# Substitutions in a nanobody against a DUF4258 protein

Our starting design was a 126-residue nanobody, modelled against a DUF4258 domain-containing protein from Hyphomicrobiales.

Target: MTPAKGAAFHFTNHALAMMAERSIAREWVERTLLEPEHVEPDPRHAAVLRAFRPLPERDGRVLRVVYRHVDTHFHVITMFLDRGRSK

Starting nanobody: QVQLVESGGGLVQAGDSLRLSCAASGRTLLIQDTAWFRQAPGKEREFVAAIRLIGGTTYYADSVRGRFTISKDNAKNTVNLRMNSLKSEDTAIYYCAARSSANAARARNPEGYKYWGQGTQVTVSS

The predicted pose of the binder on its target:
């Protein structure tokens, strides 16, 4: 569980590369983790979670953030921008 | 995946206070919101109060505002409902519920909640 204000986020080098490649703002990732529309476990790895939130900045396309918790921190593994459909 | 267990119900007199607790276990990192609902005999389940676990935003039904307080203890994975100035119309089974969404528009709707406890009876006698 992570507090809303002052929440800590750690991005892997892969996640930073994907953000640059896919033009995904850090603020969108943080907002998706702090106020998700939906959270579910990753089907392959029980400790890994997937958070989903539509982005108004991208015409309602859904951002999916793949992450895990380490202590009180969000550790961001990767993310995807779906083509306008949520799961 | 997530189990919720309510405690603290009982028989009290009008004007008394009670504290309900909801203990969460299992995959508790999925929980984004926890809420209390109640159901009196012959009535539909109604919203009482909810708390957003990140940030601590609270929501109250008008019928309990000012009398009931919802709070969280993240270290114990518990959510509590302090019920003051109890009235006979507060008599009901109280259910703890949790959901994996932070969508505020669904916070008061029981269909927005995936995980439910078994309920605890609160009886307020005159």
């Amino acid at each position: 569980m992570t507090p809303a204000k002052g929440a800590a986020f750690h991005f892997t080098n892969h996640a930073l590369a994907m953000m640059a490649e896919r033009s995904i703002a850090r603020e969108w990732v943080e907002r998706t983790l702090l106020e998700p529309e939906h959270v579910e476990p990753d089907p392959r790895h029980a400790a890994v979670l997937r958070a989903f939130r539509p982005l108004p900045e991208r015409d309602g396309r859904v951002l999916r953030v793949v992450y895990r918790h380490v202590d009180t921190h969000f550790h961001v593994i990767t993310m995807f921008l779906d083509r306008g459909r949520s799961k | 995946q997530v189990q919720l267990v309510e405690s603290g119900g009982g028989l009290v007199q009008a004007g008394d206070s009670l504290r309900l607790s909801c203990a969460a276990s299992g995959r508790t990192l999925l929980i984004q919101d926890t809420a209390w609902f109640r159901q009196a005999p012959g009535k539909e389940r109604e919203f009482v109060a909810a708390i957003r676990l990140i940030g601590g935003t609270t929501y109250y039904a008008d019928s309990v505002r000012g009398r009931f307080t919802i709070s969280k203890d993240n270290a114990k994975n518990t959510v509590n409902l302090r019920m003051n100035s109890l009235k006979s119309e507060d008599t009901a089974i109280y259910y703890c519920a949790a959901r994996s969404s932070a969508n505020a528009a669904r916070a008061r709707n029981p269909e927005g909640y995936k995980y439910w406890g078994q309920g605890t009876q609160v009886t307020v006698s005159s």

Numbering runs sequentially along each chain, not by an antibody scheme. Every structure and binding outcome here was computed, not measured.

The nanobody's CDR3 lay along a target strand and the loop leading into it, pairing backbones with P36 and V39. CDR1 reached over the target's V39, E40 and P41, while CDR2 met its L34 and F74. Substitutions are always in the binder, and their contact partners are always in the target.

## L30Y/R106E

We begin with L30, in CDR1, which packed against V39, E40 and P41, and R106, in CDR3, which only grazed E37. On this prediction, L30Y/R106E would make binding far weaker. No reliable pose emerged. Tyrosine may have crowded the patch, or glutamate may have repelled E37.

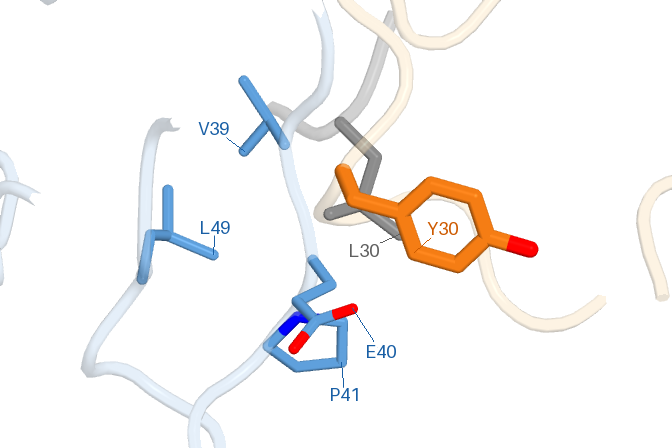
L30Y near target V39, E40, P41 and L49, with the old side chain gray, the new one orange and target residues blue. Each close-up shows one of several predicted models, with close polar atoms joined by dashes; only those that persist from model to model count as bonds in the text.

## L29I/G55D

L29, in CDR1, rested on H69, and G55, in CDR2, brushed A4. Judged against the running best, still the starting design, this variant's predicted hold was far looser. Its placement was uncertain, so we could not separate the effects of isoleucine's branching and the added charge.

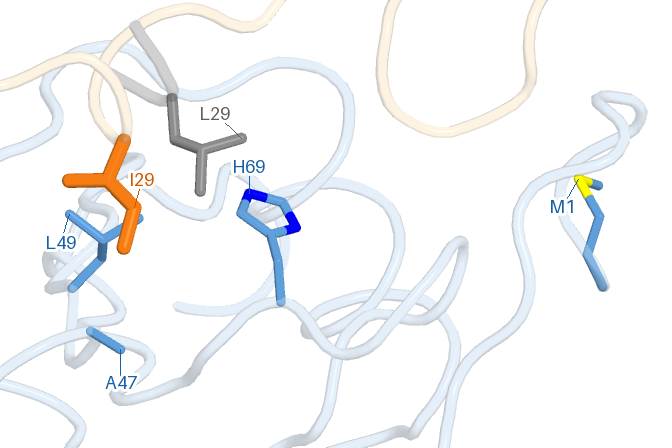
L29I with target M1, A47, L49 and H69.

## L29K/I54T

Here the leucine on H69 changed together with CDR2's I54, which packed on F74. Our calculations indicated that L29K/I54T disfavored complex formation. The model offered no trustworthy arrangement, though polar threonine plausibly suited an aromatic neighbor less well than isoleucine.

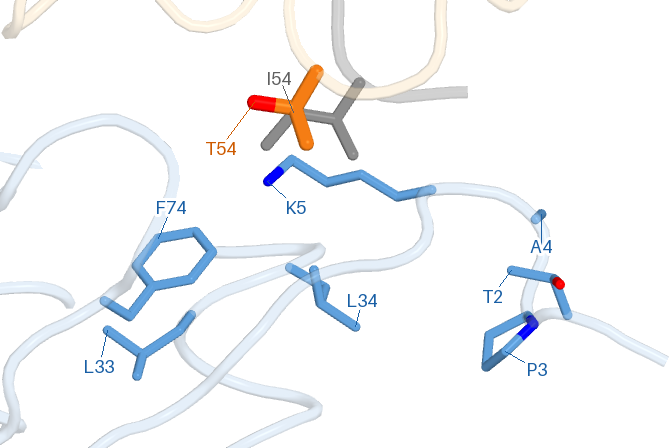
I54T with target residues including L33, L34 and F74.

## L29D/R106K

Next, the leucine on H69 became aspartate, and the arginine skimming E37 became lysine. What followed for predicted binding was enhancement, and this variant became the running best. D29 now packed on L49, while K106 made no lasting contact. Those contacts did not explain the gain, and neither substitution could claim it alone.

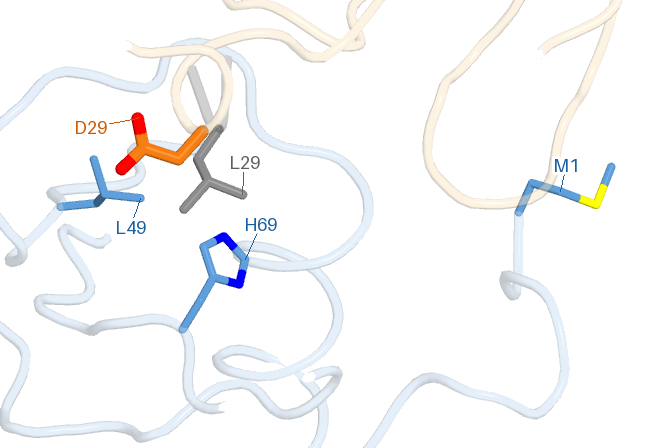
L29D with target M1, L49 and H69.

## Q32V/R52L

Q32, in CDR1, lay against P36 and V39, and R52, in CDR2, had hydrogen-bonded to L34's backbone. With Q32V/R52L, the binder was expected to bind far less readily. No dependable pose remained. Leucine's side chain cannot donate a hydrogen bond, and valine may have been too short to replace glutamine.

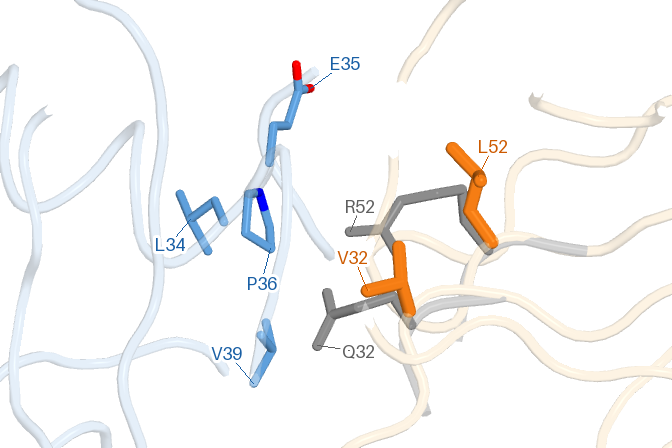
Q32V/R52L laid onto the earlier design's pose, with target L34, E35, P36 and V39.

## T57Y/S101E

T57, in CDR2, had no steady partner, whereas S101, in CDR3, hydrogen-bonded to E37's backbone. In this binder, T57Y/S101E sharply reduced predicted binding. The complex was left unresolved. Glutamate beside the acidic E37 was one plausible cause, though the tyrosine could have contributed.

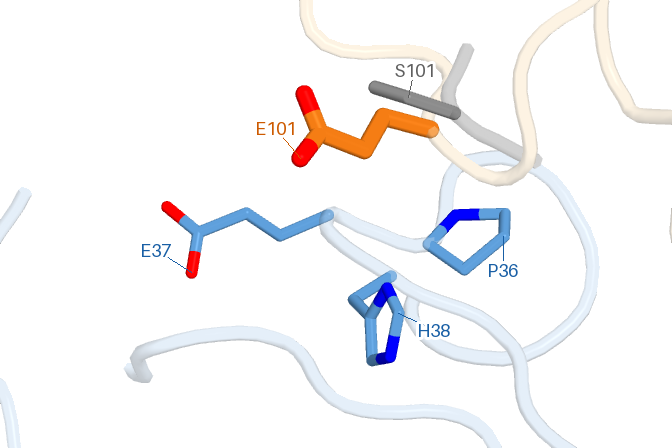
S101E with target P36, E37 and H38.

## Q32N/G55D

We return to Q32, on P36 and V39, and G55, which by now had no regular contact. On this prediction, Q32N/G55D would make binding much weaker. The model could not place the binder with confidence. Asparagine keeps the amide but shortens its reach; however, G55D had also appeared in an earlier loss.

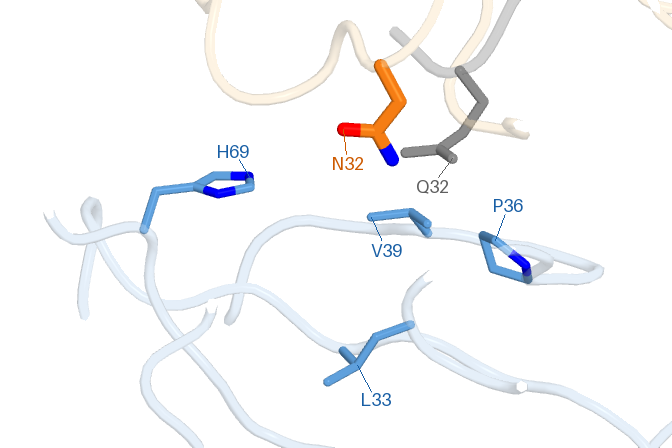
Q32N with target L33, P36, V39 and H69.

## G55E/N103F

This variant changed the same free glycine and CDR3's N103, which packed against E37 and hydrogen-bonded to it. Against the running best, its modelled hold was far looser. There was no credible pose to inspect. Phenylalanine could not supply that hydrogen bond, and glutamate added negative charge facing an acidic site.

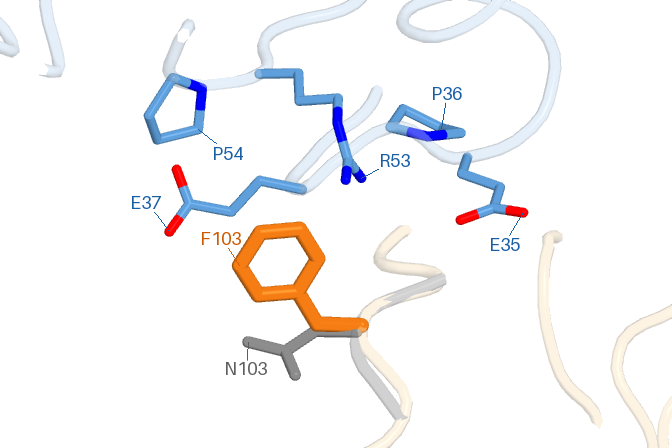
N103F with target E35, P36, E37, R53 and P54.

## G55M/S101V

G55 again had no contact to give up, while S101 had its bond to E37's backbone. Our calculations indicated that G55M/S101V strongly disfavored complex formation. No pose was convincing. Losing serine's small, polar side chain may have mattered, but methionine's share was unknown.

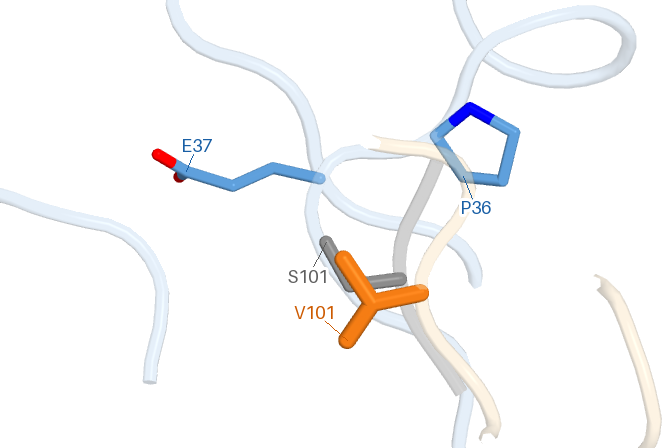
S101V with target P36 and E37.

## I54V/S101R

Now the isoleucine on F74 was shortened and the serine at E37's backbone became arginine. The predicted consequence for binding was severe impairment. With the geometry uncertain, we could only infer that valine weakened the packing or that arginine fitted poorly, despite its complementary charge.

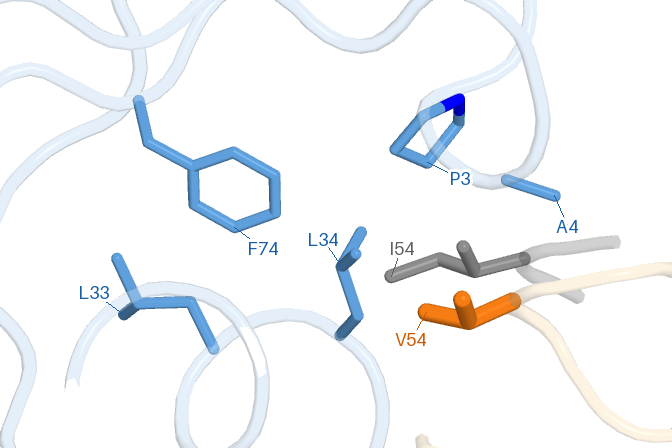
I54V with target P3, A4, L33, L34 and F74.

## S100E/A102M

In CDR3, S100 paired backbones with V39, and A102 did so with P36 while packing on E35 and P36. Carrying S100E/A102M, the binder was predicted to bind much less readily. It found no settled position. Backbone pairing requires a close approach, which methionine's bulk or glutamate's charge may have prevented.

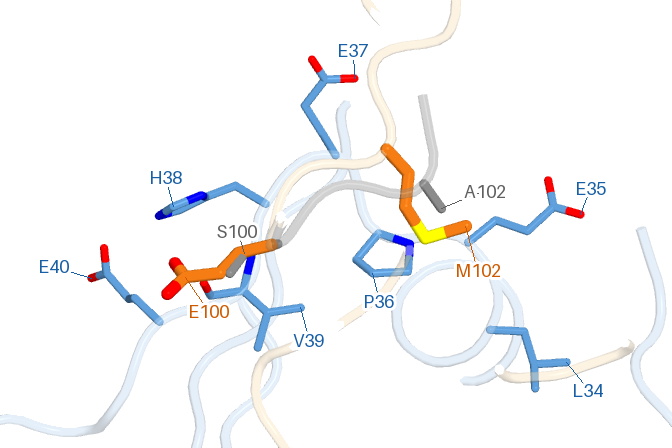
S100E/A102M laid onto the earlier design's pose, with target L34 through E40.

## I54F/A102W

Aromatic rings next replaced the isoleucine on F74 and the alanine on E35 and P36. In this binder, I54F/A102W greatly reduced computed binding. No reliable complex formed in the model. Tryptophan probably demanded too much room beside paired backbones, although phenylalanine may also have fitted badly.

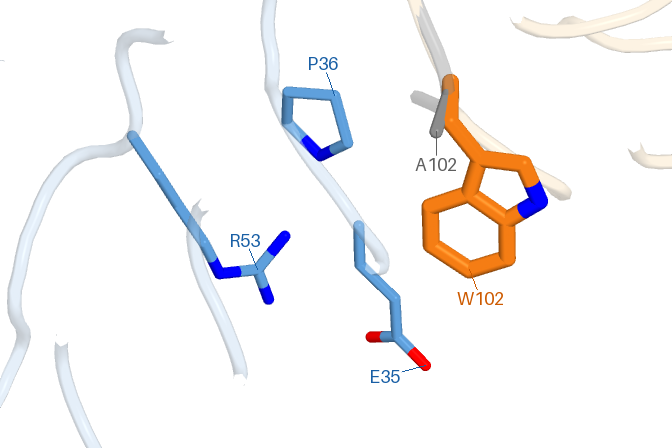
A102W with target E35, P36 and R53.

## D29L/T57M

This variant restored leucine in place of D29, which packed on L49, and changed the noncontacting T57. On this prediction, D29L/T57M would make binding weaker. L29 returned to H69, and M57 found no steady partner. That suggested aspartate had contributed to the earlier gain, though an indirect cost of methionine remained possible.

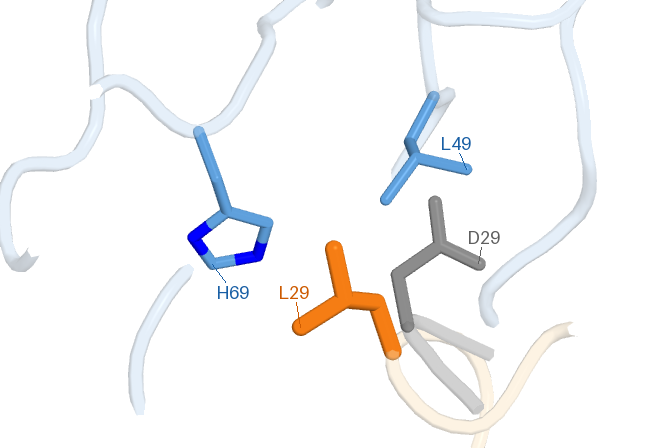
D29L with target L49 and H69.

## L30S/A102L

L30 sat on E40 and P41, and A102 on E35 and P36. Judged against the running best, the L30S/A102L variant's predicted hold was much looser. Its pose was indeterminate. Serine may have left too little packing surface at one site, or leucine too much bulk at the other.

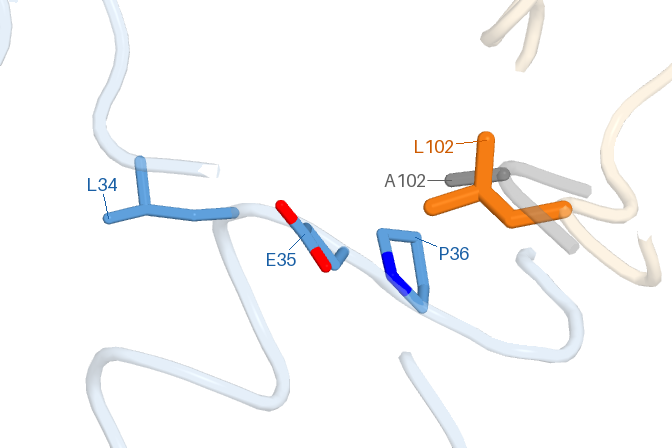
A102L laid onto the earlier design's pose, with target L34, E35 and P36.

## G55L/S100N

Here the unengaged G55 changed alongside S100, the backbone partner of V39. Our calculations indicated that G55L/S100N favored complex formation, making it the running best.

L55 packed on L34. N100 kept the backbone pairing and added hydrogen bonds to H38 and V39's backbone. Elsewhere, R52 gained packing and a salt bridge with E35, while A102 lost its packing on P36. New hydrophobic contact and an amide suited to the strand edge could both have helped. Since methionine at 55 had appeared in a losing pair, hydrophobicity there was no guarantee.

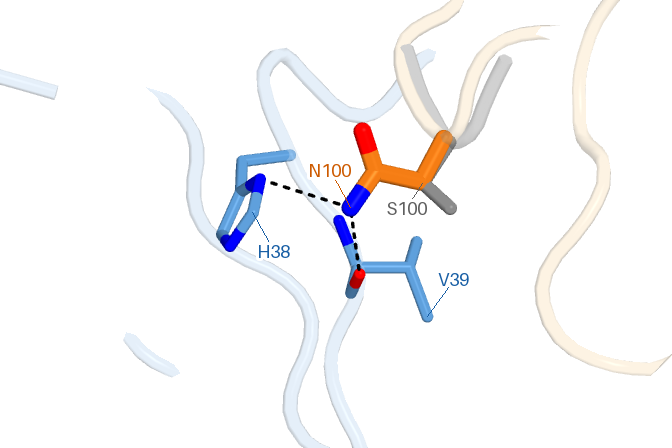
S100N with target H38 and V39.

## A102V/K106S

In this running best, A102 packed on E35 and paired with P36, and K106 formed a salt bridge with E37. What followed from A102V/K106S was impairment of predicted binding. V102 kept the pairing and packed on both E35 and P36, but S106 made no steady contact. R52's packing on E35 and N103's hydrogen bond to E37 also disappeared. Valine's added contact apparently did not offset these losses.

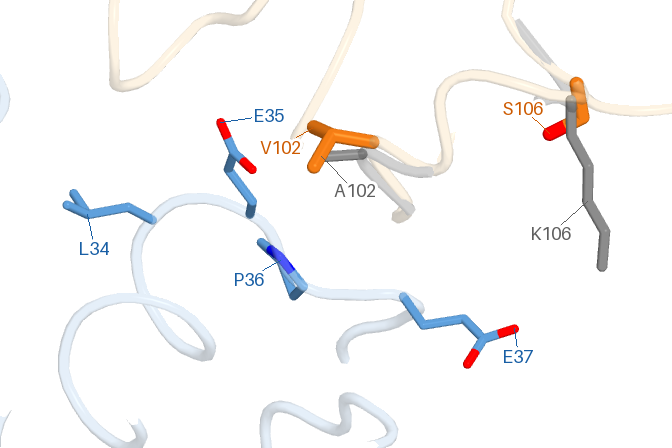
A102V/K106S with target L34, E35, P36 and E37.

## D29W/L30R

Back in CDR1, D29 touched L49, and L30 covered V39, E40 and P41. With D29W/L30R, the binder was expected to bind far less readily. The model gave no firm placement. Both replacements were larger, so crowding may have outweighed any attraction between arginine and E40.

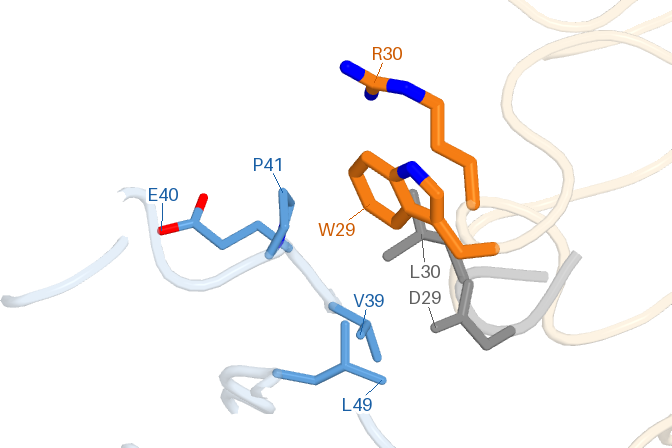
D29W/L30R with target V39, E40, P41 and L49.

## S101R/N103F

Both original residues hydrogen-bonded to E37, with S101 engaging its backbone. In this binder, S101R/N103F reduced predicted binding. R101 packed on H38, F103 packed on P36, E37 and the target's R53, and A102 regained its packing on P36. But both hydrogen bonds were gone, as was K106's salt bridge. Broader packing seemed a poor exchange for polar contacts around E37.

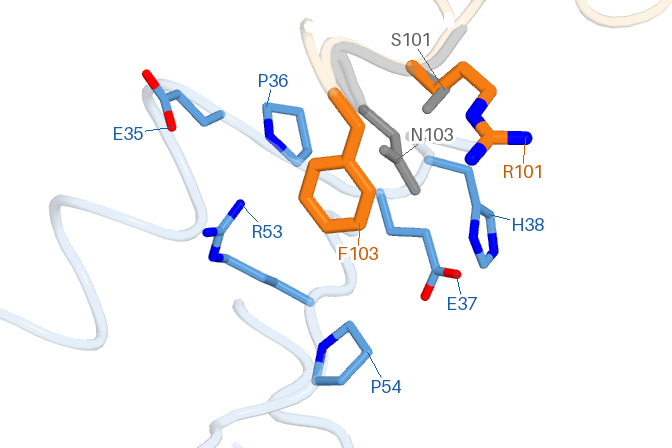
S101R/N103F with target E35 through H38, R53 and P54.

## D33T/R52K

D33, in CDR1, had no steady contact, while R52 packed on E35 and formed a salt bridge with it. On this prediction, D33T/R52K would make binding stronger, and it became the running best.

K52 kept the salt bridge, and T33 still had no regular partner. I54 gained packing on L34 and A102 on P36, although K106 lost its bridge to E37. A slimmer cation may have let the loops settle closer, or removing aspartate may have eased repulsion from this acidic surface.

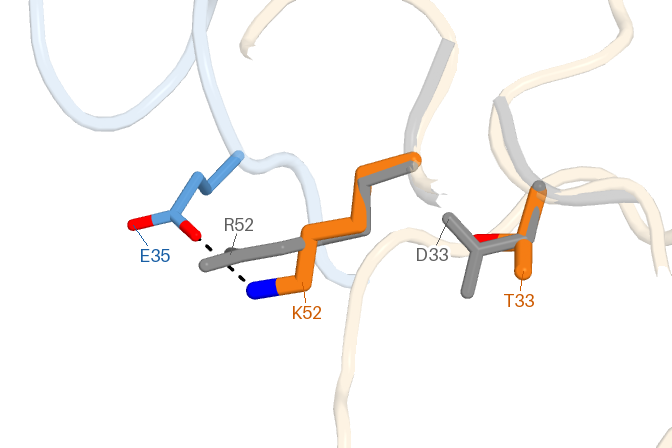
D33T/R52K with target E35.

## The final design and what this target wants

The best design overall carried L29D/D33T/R52K/G55L/S100N/R106K. Its predicted binding was far better than the start's, with a confidently modelled interface.

Final nanobody: QVQLVESGGGLVQAGDSLRLSCAASGRTDLIQTTAWFRQAPGKEREFVAAIKLILGTTYYADSVRGRFTISKDNAKNTVNLRMNSLKSEDTAIYYCAARNSANAAKARNPEGYKYWGQGTQVTVSS

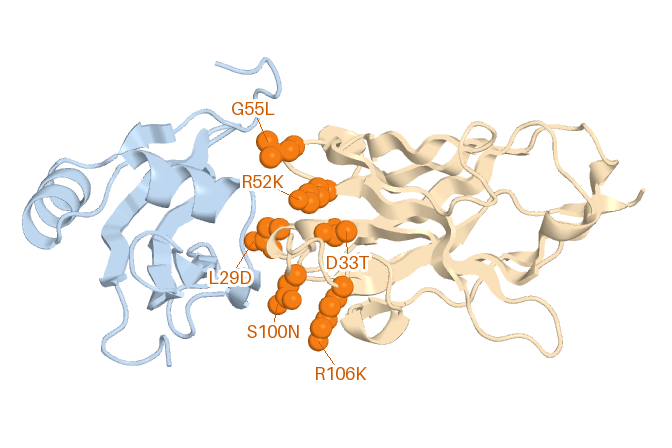
The whole final complex, target pale blue and binder pale orange, with side chains that differ from the start as orange spheres.

Because substitutions came in pairs, preferences at single positions remain inferences. Above all, the predictions favored a CDR3 lying close along the target's P36 to V39: asparagine at 100 pairing backbones with V39, a small alanine at 102 against P36, and polar S101 and N103 hydrogen-bonding to E37.

In CDR2, they favored a positive charge at 52 for E35, isoleucine at 54 against L34 and F74, and leucine at 55 against L34 and E35. In CDR1, they favored aspartate at 29 by L49, leucine at 30 on E40 and P41, and glutamine at 32 on P36 and V39. R27's bond to A46's backbone persisted but was never tested, and T33 and K106 were carried along without steady final contacts.

The predictions argued against enlarging 102, trading the hydrogen bonds at 101 and 103 for bulk, replacing L30, Q32 or I54, and introducing acidic side chains at 55 or in CDR3, the loop facing the target's E35 and E37.